# Designing a minibinder for a GIY-YIG domain protein

The target is a GIY-YIG domain-containing protein from Bacteroidota.

Target sequence: MEYVVYILYSRRFDKTYVGCTSSIISRFHSHNTYATKGWTVRYRPWEVIHIAFFDTKPEALSKEKWFKTGAGRRHKDTLVQAFLKSN

Starting binder: DEEAERLLRIAAAIQDVEKKVYGFDPKTDKPVKGVEDKEEAEVLISQANKLEKLVKKYLNSENEDIRELARNLLQVIRIARAILKDKKEEFSQ

Backbone model:
């Protein structure tokens, strides 16, 4: 469980971000609090709406790419709707 | 360290709840049997409540990264519980 694929959602801008990190503890930190560059800063604040854990980097990268496919985008939309419903 | 490992085990249990909520295994990208009736939804809601209480213990950790993971896990389990409550109501109708 050393690799994490996560989905962030910006309610304010209706944007999603799919990320992957090998250091789950430190990486979640940066998108709302510490990141000073990149387009993700532009769409703050972000909420975590999904996390998935993997034992190997190839598995995590494959999952990250899957969210860019048609099936993955549909599932991502389901996760967004679930988040919006719970708020 | 032991605090991080303990929180990661809680995260794994939260992922198991999510599999049932969405009927989907995020590791395999395959459908799995989701929640099928009111009783199962109630069991999963109770499990989500217990997991939330466990995660909350980490909100005051001295480690900034542990606090951030705890906040993120709370958000994830709260979303899952909201869906379970909706499913429980649907099964009751």
């Amino acid at each position: 469980m050393e690799y994490v694929v996560y989905i962030l959602y910006s309610r304010r801008f209706d944007k999603t971000y799919v990320g992957c990190t090998s250091s789950i503890i430190s990486r979640f930190h940066s998108h709302n609090t510490y990141a000073t560059k990149g387009w993700t800063v532009r769409y703050r604040p972000w909420e975590v709406i999904h996390i998935a854990f993997f034992d190997t980097k190839p598995e995590a990268l494959s999952k990250e790419k899957w969210f860019k496919t048609g099936a993955g985008r549909r599932h991502k939309d389901t996760l967004v709707q679930a988040f919006l419903k719970s708020n | 360290d032991e605090e991080a490992e303990r929180l990661l085990r809680i995260a794994a249990a939260i992922q198991d709840v999510e599999k049932k909520v969405y009927g989907f295994d995020p590791k395999t990208d395959k459908p799995v049997k989701g929640v099928e009736d009111k009783e199962e939804a109630e069991v999963l809601i109770s499990q989500a409540n217990k997991l939330e209480k466990l995660v909350k213990k980490y909100l005051n950790s001295e480690n900034e990264d542990i606090r951030e993971l705890a906040r993120n896990l709370l958000q994830v389990i709260r979303i899952a519980r909201a869906i379970l409550k909706d499913k429980k109501e649907e099964f009751s109708q």

Every structure and binding effect described here is computed, not measured.

## 1. What do p.Leu8Asn and p.Phe24Val do together?

Binder Leu8 sits in helix 1 and Phe24 in a loop. The starting design has no reliable pose, so neither has assignable contacts.

Prediction: The pair diminishes modelled binding and is dropped. The pose remains uncertain, and the mutations' effects cannot be separated.

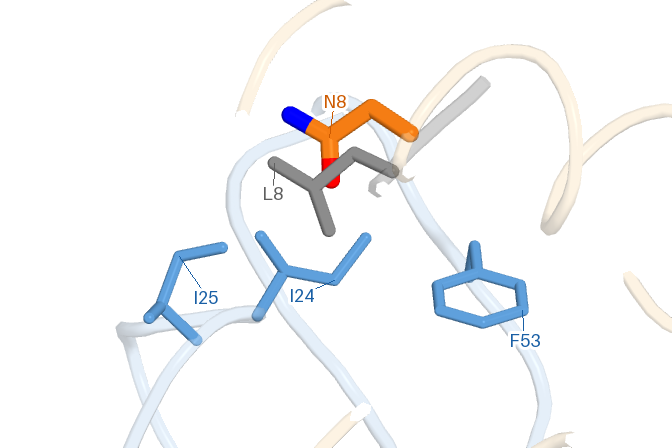
Mutation p.Leu8Asn near target Ile24, Ile25 and Phe53, with the old side chain gray, the new one orange and target residues blue. Only one of the repeated predictions is pictured each time, with dashes for its possible hydrogen bonds; the discussion ignores those that don't recur across predictions.

## 2. How does p.Phe24Tyr fare?

This adds a hydroxyl to the loop's aromatic ring, whose partners are still unknown.

Prediction: Predicted affinity is lower. No dependable pose emerges to explain why.

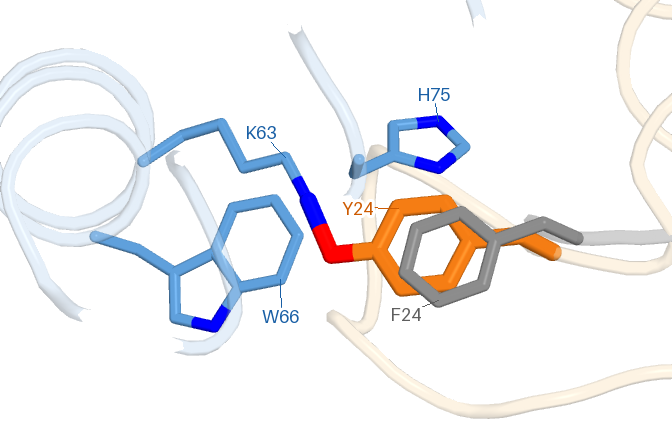
Mutation p.Phe24Tyr near target Lys63, Trp66 and His75.

## 3. What about p.Glu18Leu?

A hydrophobic side chain replaces a helix 1 acid with no established contacts.

Prediction: The binder is less likely to bind, by the model, and its placement stays unresolved.

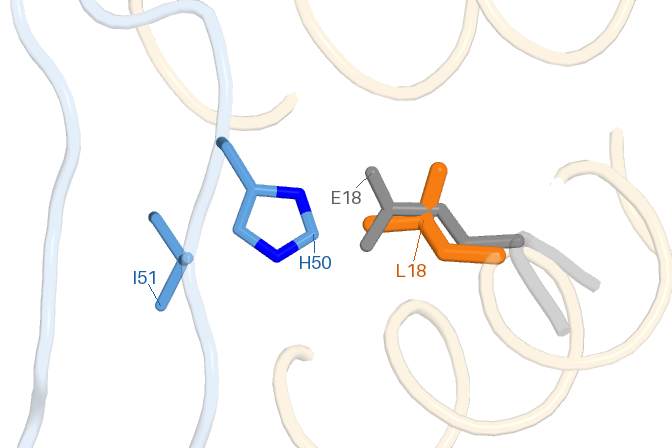
Mutation p.Glu18Leu near target His50 and Ile51.

## 4. What does p.Val76Lys change?

Binder Val76, in helix 3 and also without known partners, becomes long and positively charged.

Prediction: Predicted affinity falls, again without a trustworthy pose. The starting sequence remains the working design.

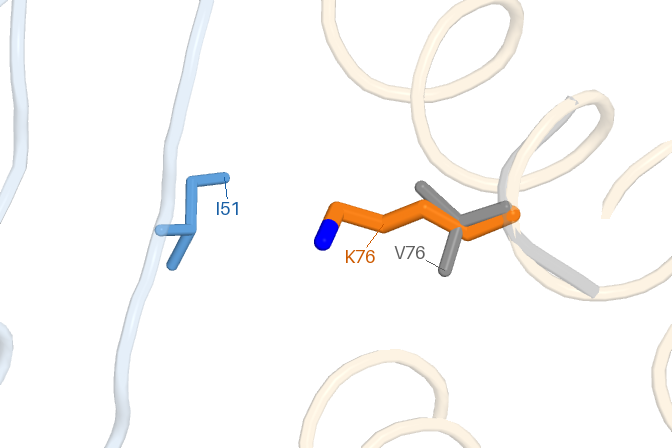
Mutation p.Val76Lys near target Ile51, with the old binder overlaid on the new pose.

## 5. How does the loop respond to p.Pro26Thr?

Binder Pro26 has no assignable contacts, and its ring constrains the backbone.

Prediction: The modelled interface improves, and this becomes the working design. A credible pose appears, with Thr26 against target His50 and its backbone hydrogen-bonded to target Lys63. The loop may settle more easily, though a backbone bond implies no special need for threonine.

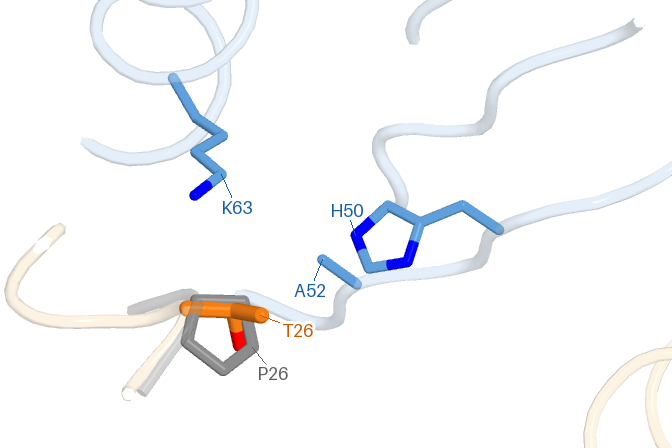
Mutation p.Pro26Thr near target His50, Ala52 and Lys63.

## 6. What happens with p.Phe24Leu?

Binder Phe24 now rests against target Trp66 and His75.

Prediction: Predicted affinity rises sharply, and the mutation is kept. Leucine retains both partners, perhaps fitting between their rings better than a rigid aromatic does. Elsewhere, binder Lys27 reaches target Phe54 and binder Gln75 reaches target Phe83, while binder Tyr22 leaves target Ala82.

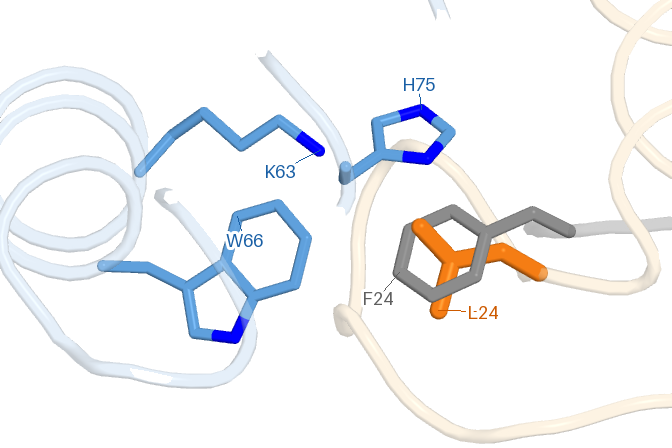
Mutation p.Phe24Leu near target Lys63, Trp66 and His75.

## 7. How does helix 1 take p.Gln15Val?

Binder Gln15 hydrogen-bonds to the backbone of Phe53, in a target strand.

Prediction: The modelled interface deteriorates. Valine touches target Phe53 but cannot supply that bond, a likely cause. Binder Tyr22 regains target Ala82, but binder Leu8 and Val76 lose target Phe53 and His50, respectively.

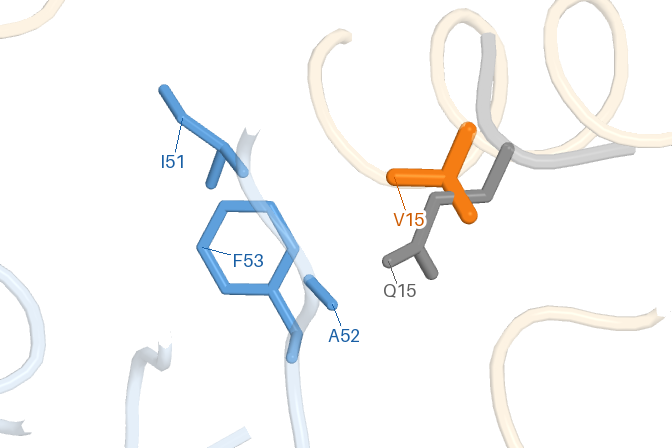
Mutation p.Gln15Val near target Ile51, Ala52 and Phe53.

## 8. What follows from p.Glu64Ala?

Binder Glu64, in helix 3, has no persistent target contact here.

Prediction: Predicted affinity holds about steady. Alanine finds no partner either, suggesting little is at stake, and Glu64 stays.

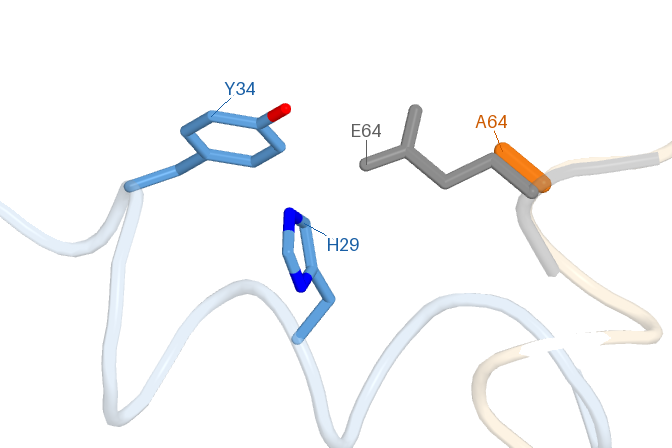
Mutation p.Glu64Ala near target His29 and Tyr34.

## 9. What does p.Gln15Tyr do?

A bulky ring replaces the binder amide that bonds to target Phe53's backbone.

Prediction: This is predicted to diminish binding greatly. Tyrosine makes no lasting contact, so the bond is probably lost without even valine's packing in return. New contacts from binder Glu64 to target His29 and binder Glu68 to target Phe28 do not compensate.

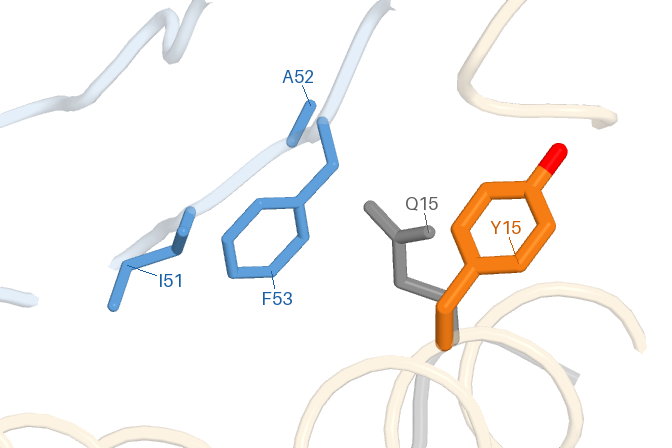
Mutation p.Gln15Tyr near target Ile51, Ala52 and Phe53.

## 10. What is the effect of p.Lys27Glu?

This reverses the charge of a binder loop residue lying against target Phe54.

Prediction: Predicted affinity is lower. Glutamate only grazes target Phe53 and Phe54. It probably offers less packing surface, and the neighboring target Asp55 may repel it.

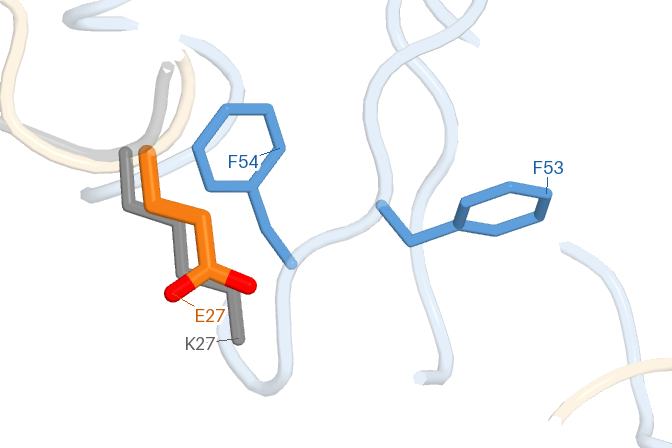
Mutation p.Lys27Glu near target Phe53 and Phe54.

## 11. How do p.Asp37Ser and p.Ala82Val combine?

Binder Asp37 is a loop residue with no stable target contact. Binder Ala82, in helix 3, touches target Ser86.

Prediction: The modelled interface improves greatly, and both mutations join the working design. Ser37 still has no partner, while Val82 meets target Ala82, Lys85 and Ser86; binder Ile79 loses target Ala82. Broader packing against the target helix is a plausible reason, but neither mutation is tested alone.

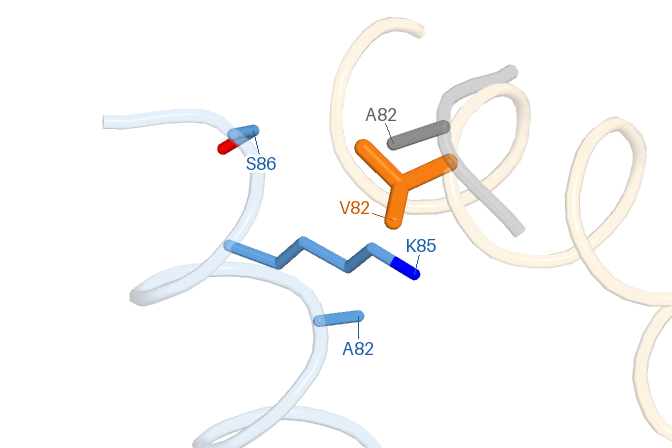
Mutation p.Ala82Val near target Ala82, Lys85 and Ser86.

## 12. What comes of p.Gln75Arg?

In helix 3, binder Gln75 hydrogen-bonds to target Glu47 and leans on target Phe83.

Prediction: Predicted affinity barely moves, so Gln75 stays. Arginine packs against both residues and bonds to target Val48's backbone instead, while binder Asn72 loses target Phe28. The exchange appears roughly even.

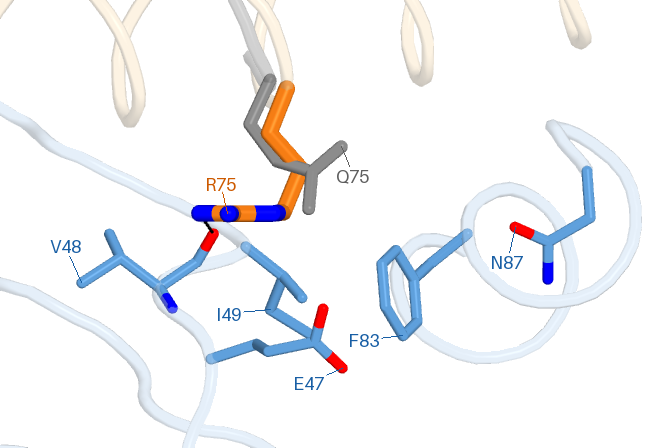
Mutation p.Gln75Arg near target Glu47, Val48, Ile49, Phe83 and Asn87.

## 13. What about p.Gln15Ile with p.Asp86Gln?

Binder Gln15 both touches target Phe53 and bonds to its backbone. Binder Asp86, in helix 3, forms a salt bridge with target Lys85.

Prediction: The pair is far less likely to bind, by the model. Ile15 keeps only the packing and Gln86 merely brushes target Lys85, although binder Ile79 regains target Ala82. Either lost polar interaction could contribute, and the first echoes the earlier Gln15 replacements.

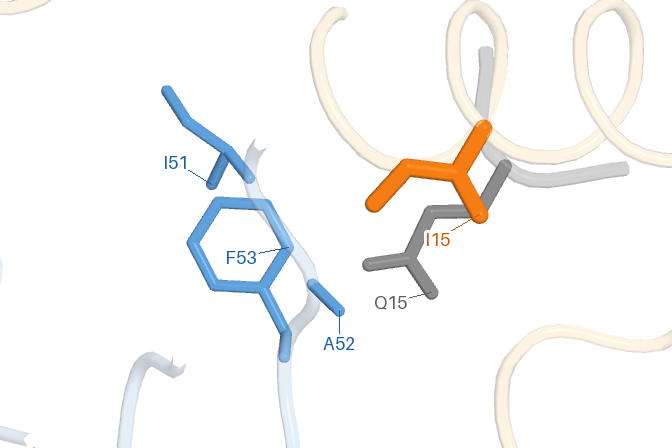
Mutation p.Gln15Ile near target Ile51, Ala52 and Phe53.

## 14. What does p.Ala12Ser change?

Binder Ala12, in helix 1, just skims target Met1.

Prediction: The modelled interface is essentially unchanged, and Ala12 stays. Serine's contact is equally faint, so its hydroxyl seems to add little.

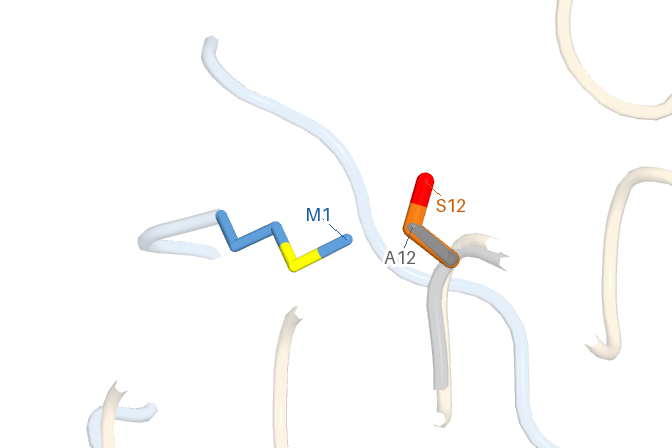
Mutation p.Ala12Ser near target Met1.

## 15. How does p.Ile10Val pair with p.Gln75Arg?

Binder Ile10, in helix 1, has no regular partner, while binder Gln75 engages target Glu47 and Phe83.

Prediction: Predicted affinity is about level, and neither is kept. Val10 makes no steady contact, and Arg75 repeats its earlier arrangement. With arginine alone also neutral, shortening position 10 appears to matter little.

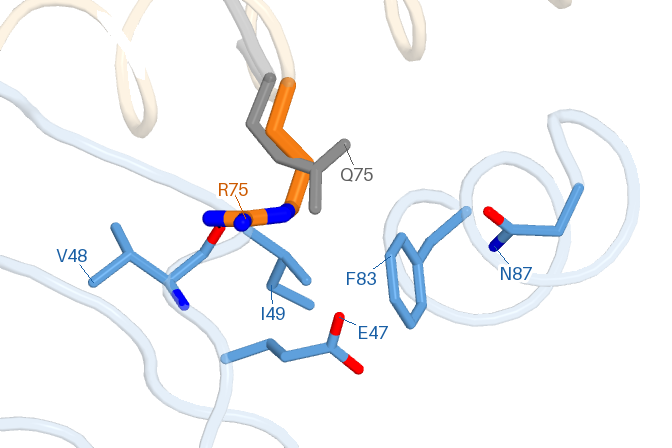
Mutation p.Gln75Arg near target Glu47, Val48, Ile49, Phe83 and Asn87.

## 16. What do p.Lys27Met and p.Asp29Arg do to the loop?

Binder Lys27 lies against target Phe54 and forms a salt bridge with target Asp55. Binder Asp29 touches target Trp66 and forms a salt bridge with target Lys63.

Prediction: Predicted affinity falls. Met27 keeps target Phe54, Arg29 keeps target Trp66 and hydrogen-bonds to target Ser62, and binder Ile83 gains target Thr78. Both salt bridges vanish, however, which may explain the decline, though neither mutation is isolated.

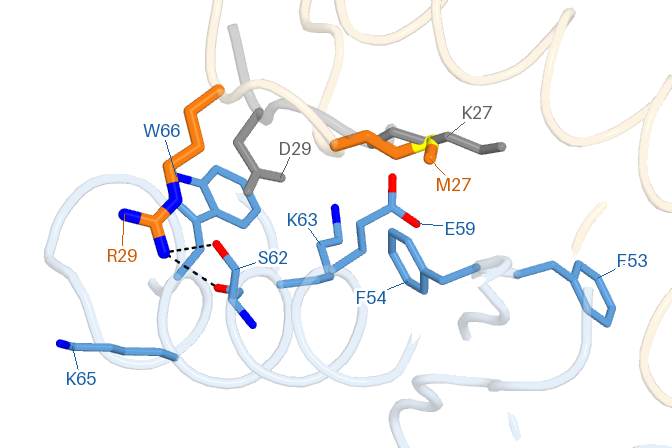
Mutations p.Lys27Met and p.Asp29Arg near target Phe53, Phe54, Glu59, Ser62, Lys63, Lys65 and Trp66.

## 17. What happens with p.Thr26Pro?

This restores the original loop residue where binder Thr26's backbone bonds to target Lys63.

Prediction: Modelled binding is much the same, and Thr26 stays. Proline preserves the bond, although binder Asn72 loses target Phe28 and binder Gln75 loses its bond to target Glu47. Threonine's earlier advantage seems to depend on the surrounding sequence.

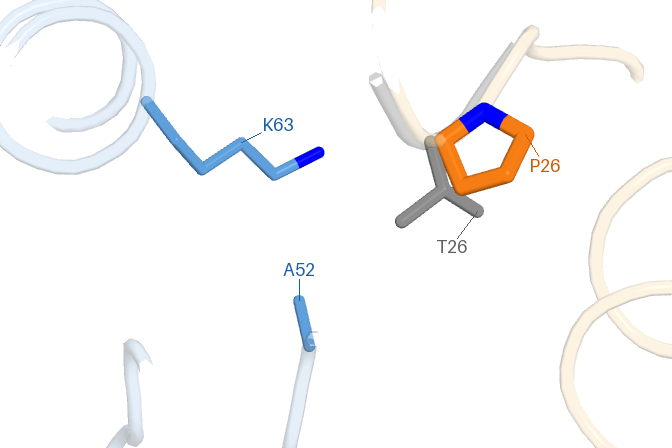
Mutation p.Thr26Pro near target Ala52 and Lys63.

## 18. How do p.Asp29Gly and p.Leu73Phe fare together?

Binder Asp29 contacts target Trp66 and pairs its charge with target Lys63. Binder Leu73, in helix 3, scarcely reaches target Ile51.

Prediction: Predicted affinity shows no clear change, so neither is adopted. Gly29 nearly loses both partners, while Phe73 settles against target Ile51 and Phe53. New packing may offset the lost salt bridge, or both changes may be minor.

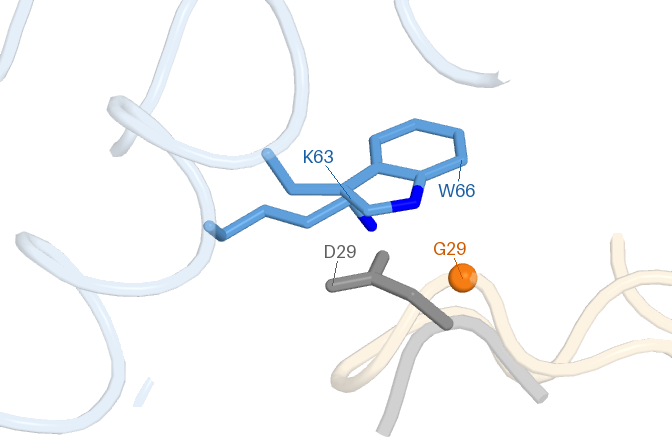
Mutation p.Asp29Gly near target Lys63 and Trp66.

## What does this target want from a binder?

The best design comes from trial 11 and carries p.Phe24Leu, p.Pro26Thr, p.Asp37Ser and p.Ala82Val. Its interface is confidently modelled, and its predicted affinity is far higher than at the start.

Final binder: DEEAERLLRIAAAIQDVEKKVYGLDTKTDKPVKGVESKEEAEVLISQANKLEKLVKKYLNSENEDIRELARNLLQVIRIARVILKDKKEEFSQ

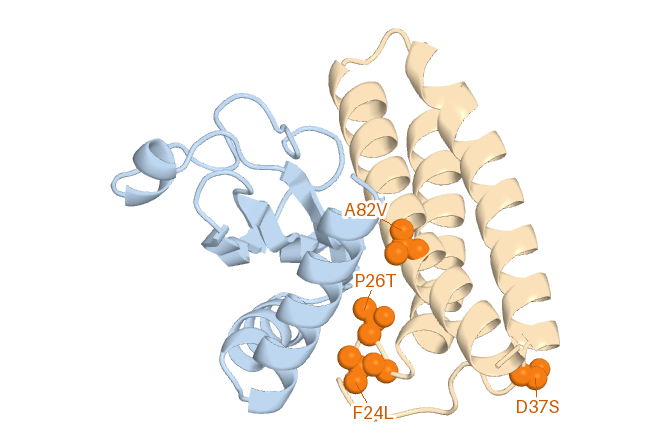
The final complex, with the target pale blue, the binder pale orange and side chains that differ from the start as orange spheres.

In binder helix 1, the predictions favor Gln15, whose amide can hydrogen-bond to target Phe53's backbone. In the loop, they favor medium-sized, aliphatic Leu24 against target Trp66 and His75, and long, positive Lys27 beside target Phe54 and Asp55. Position 26 bonds to target Lys63 through its backbone and ultimately accepts threonine or proline.

Along binder helix 3, the model places hydrophobic Val76 against target His50 and Ile51, and Ile79 against target Ile49, Leu79 and Phe83. Position 75 accepts glutamine or arginine near target Glu47. The predictions also favor compact Val82 against target Ala82, Lys85 and Ser86, and the acids Asp29 and Asp86 opposite target Lys63 and Lys85, though that evidence comes only from paired mutations and is weakest for Asp29.

The changes to avoid, by the model, are hydrophobic or aromatic replacements for Gln15, a return to phenylalanine at position 24, a negative charge at position 27, and removing both loop salt bridges at once.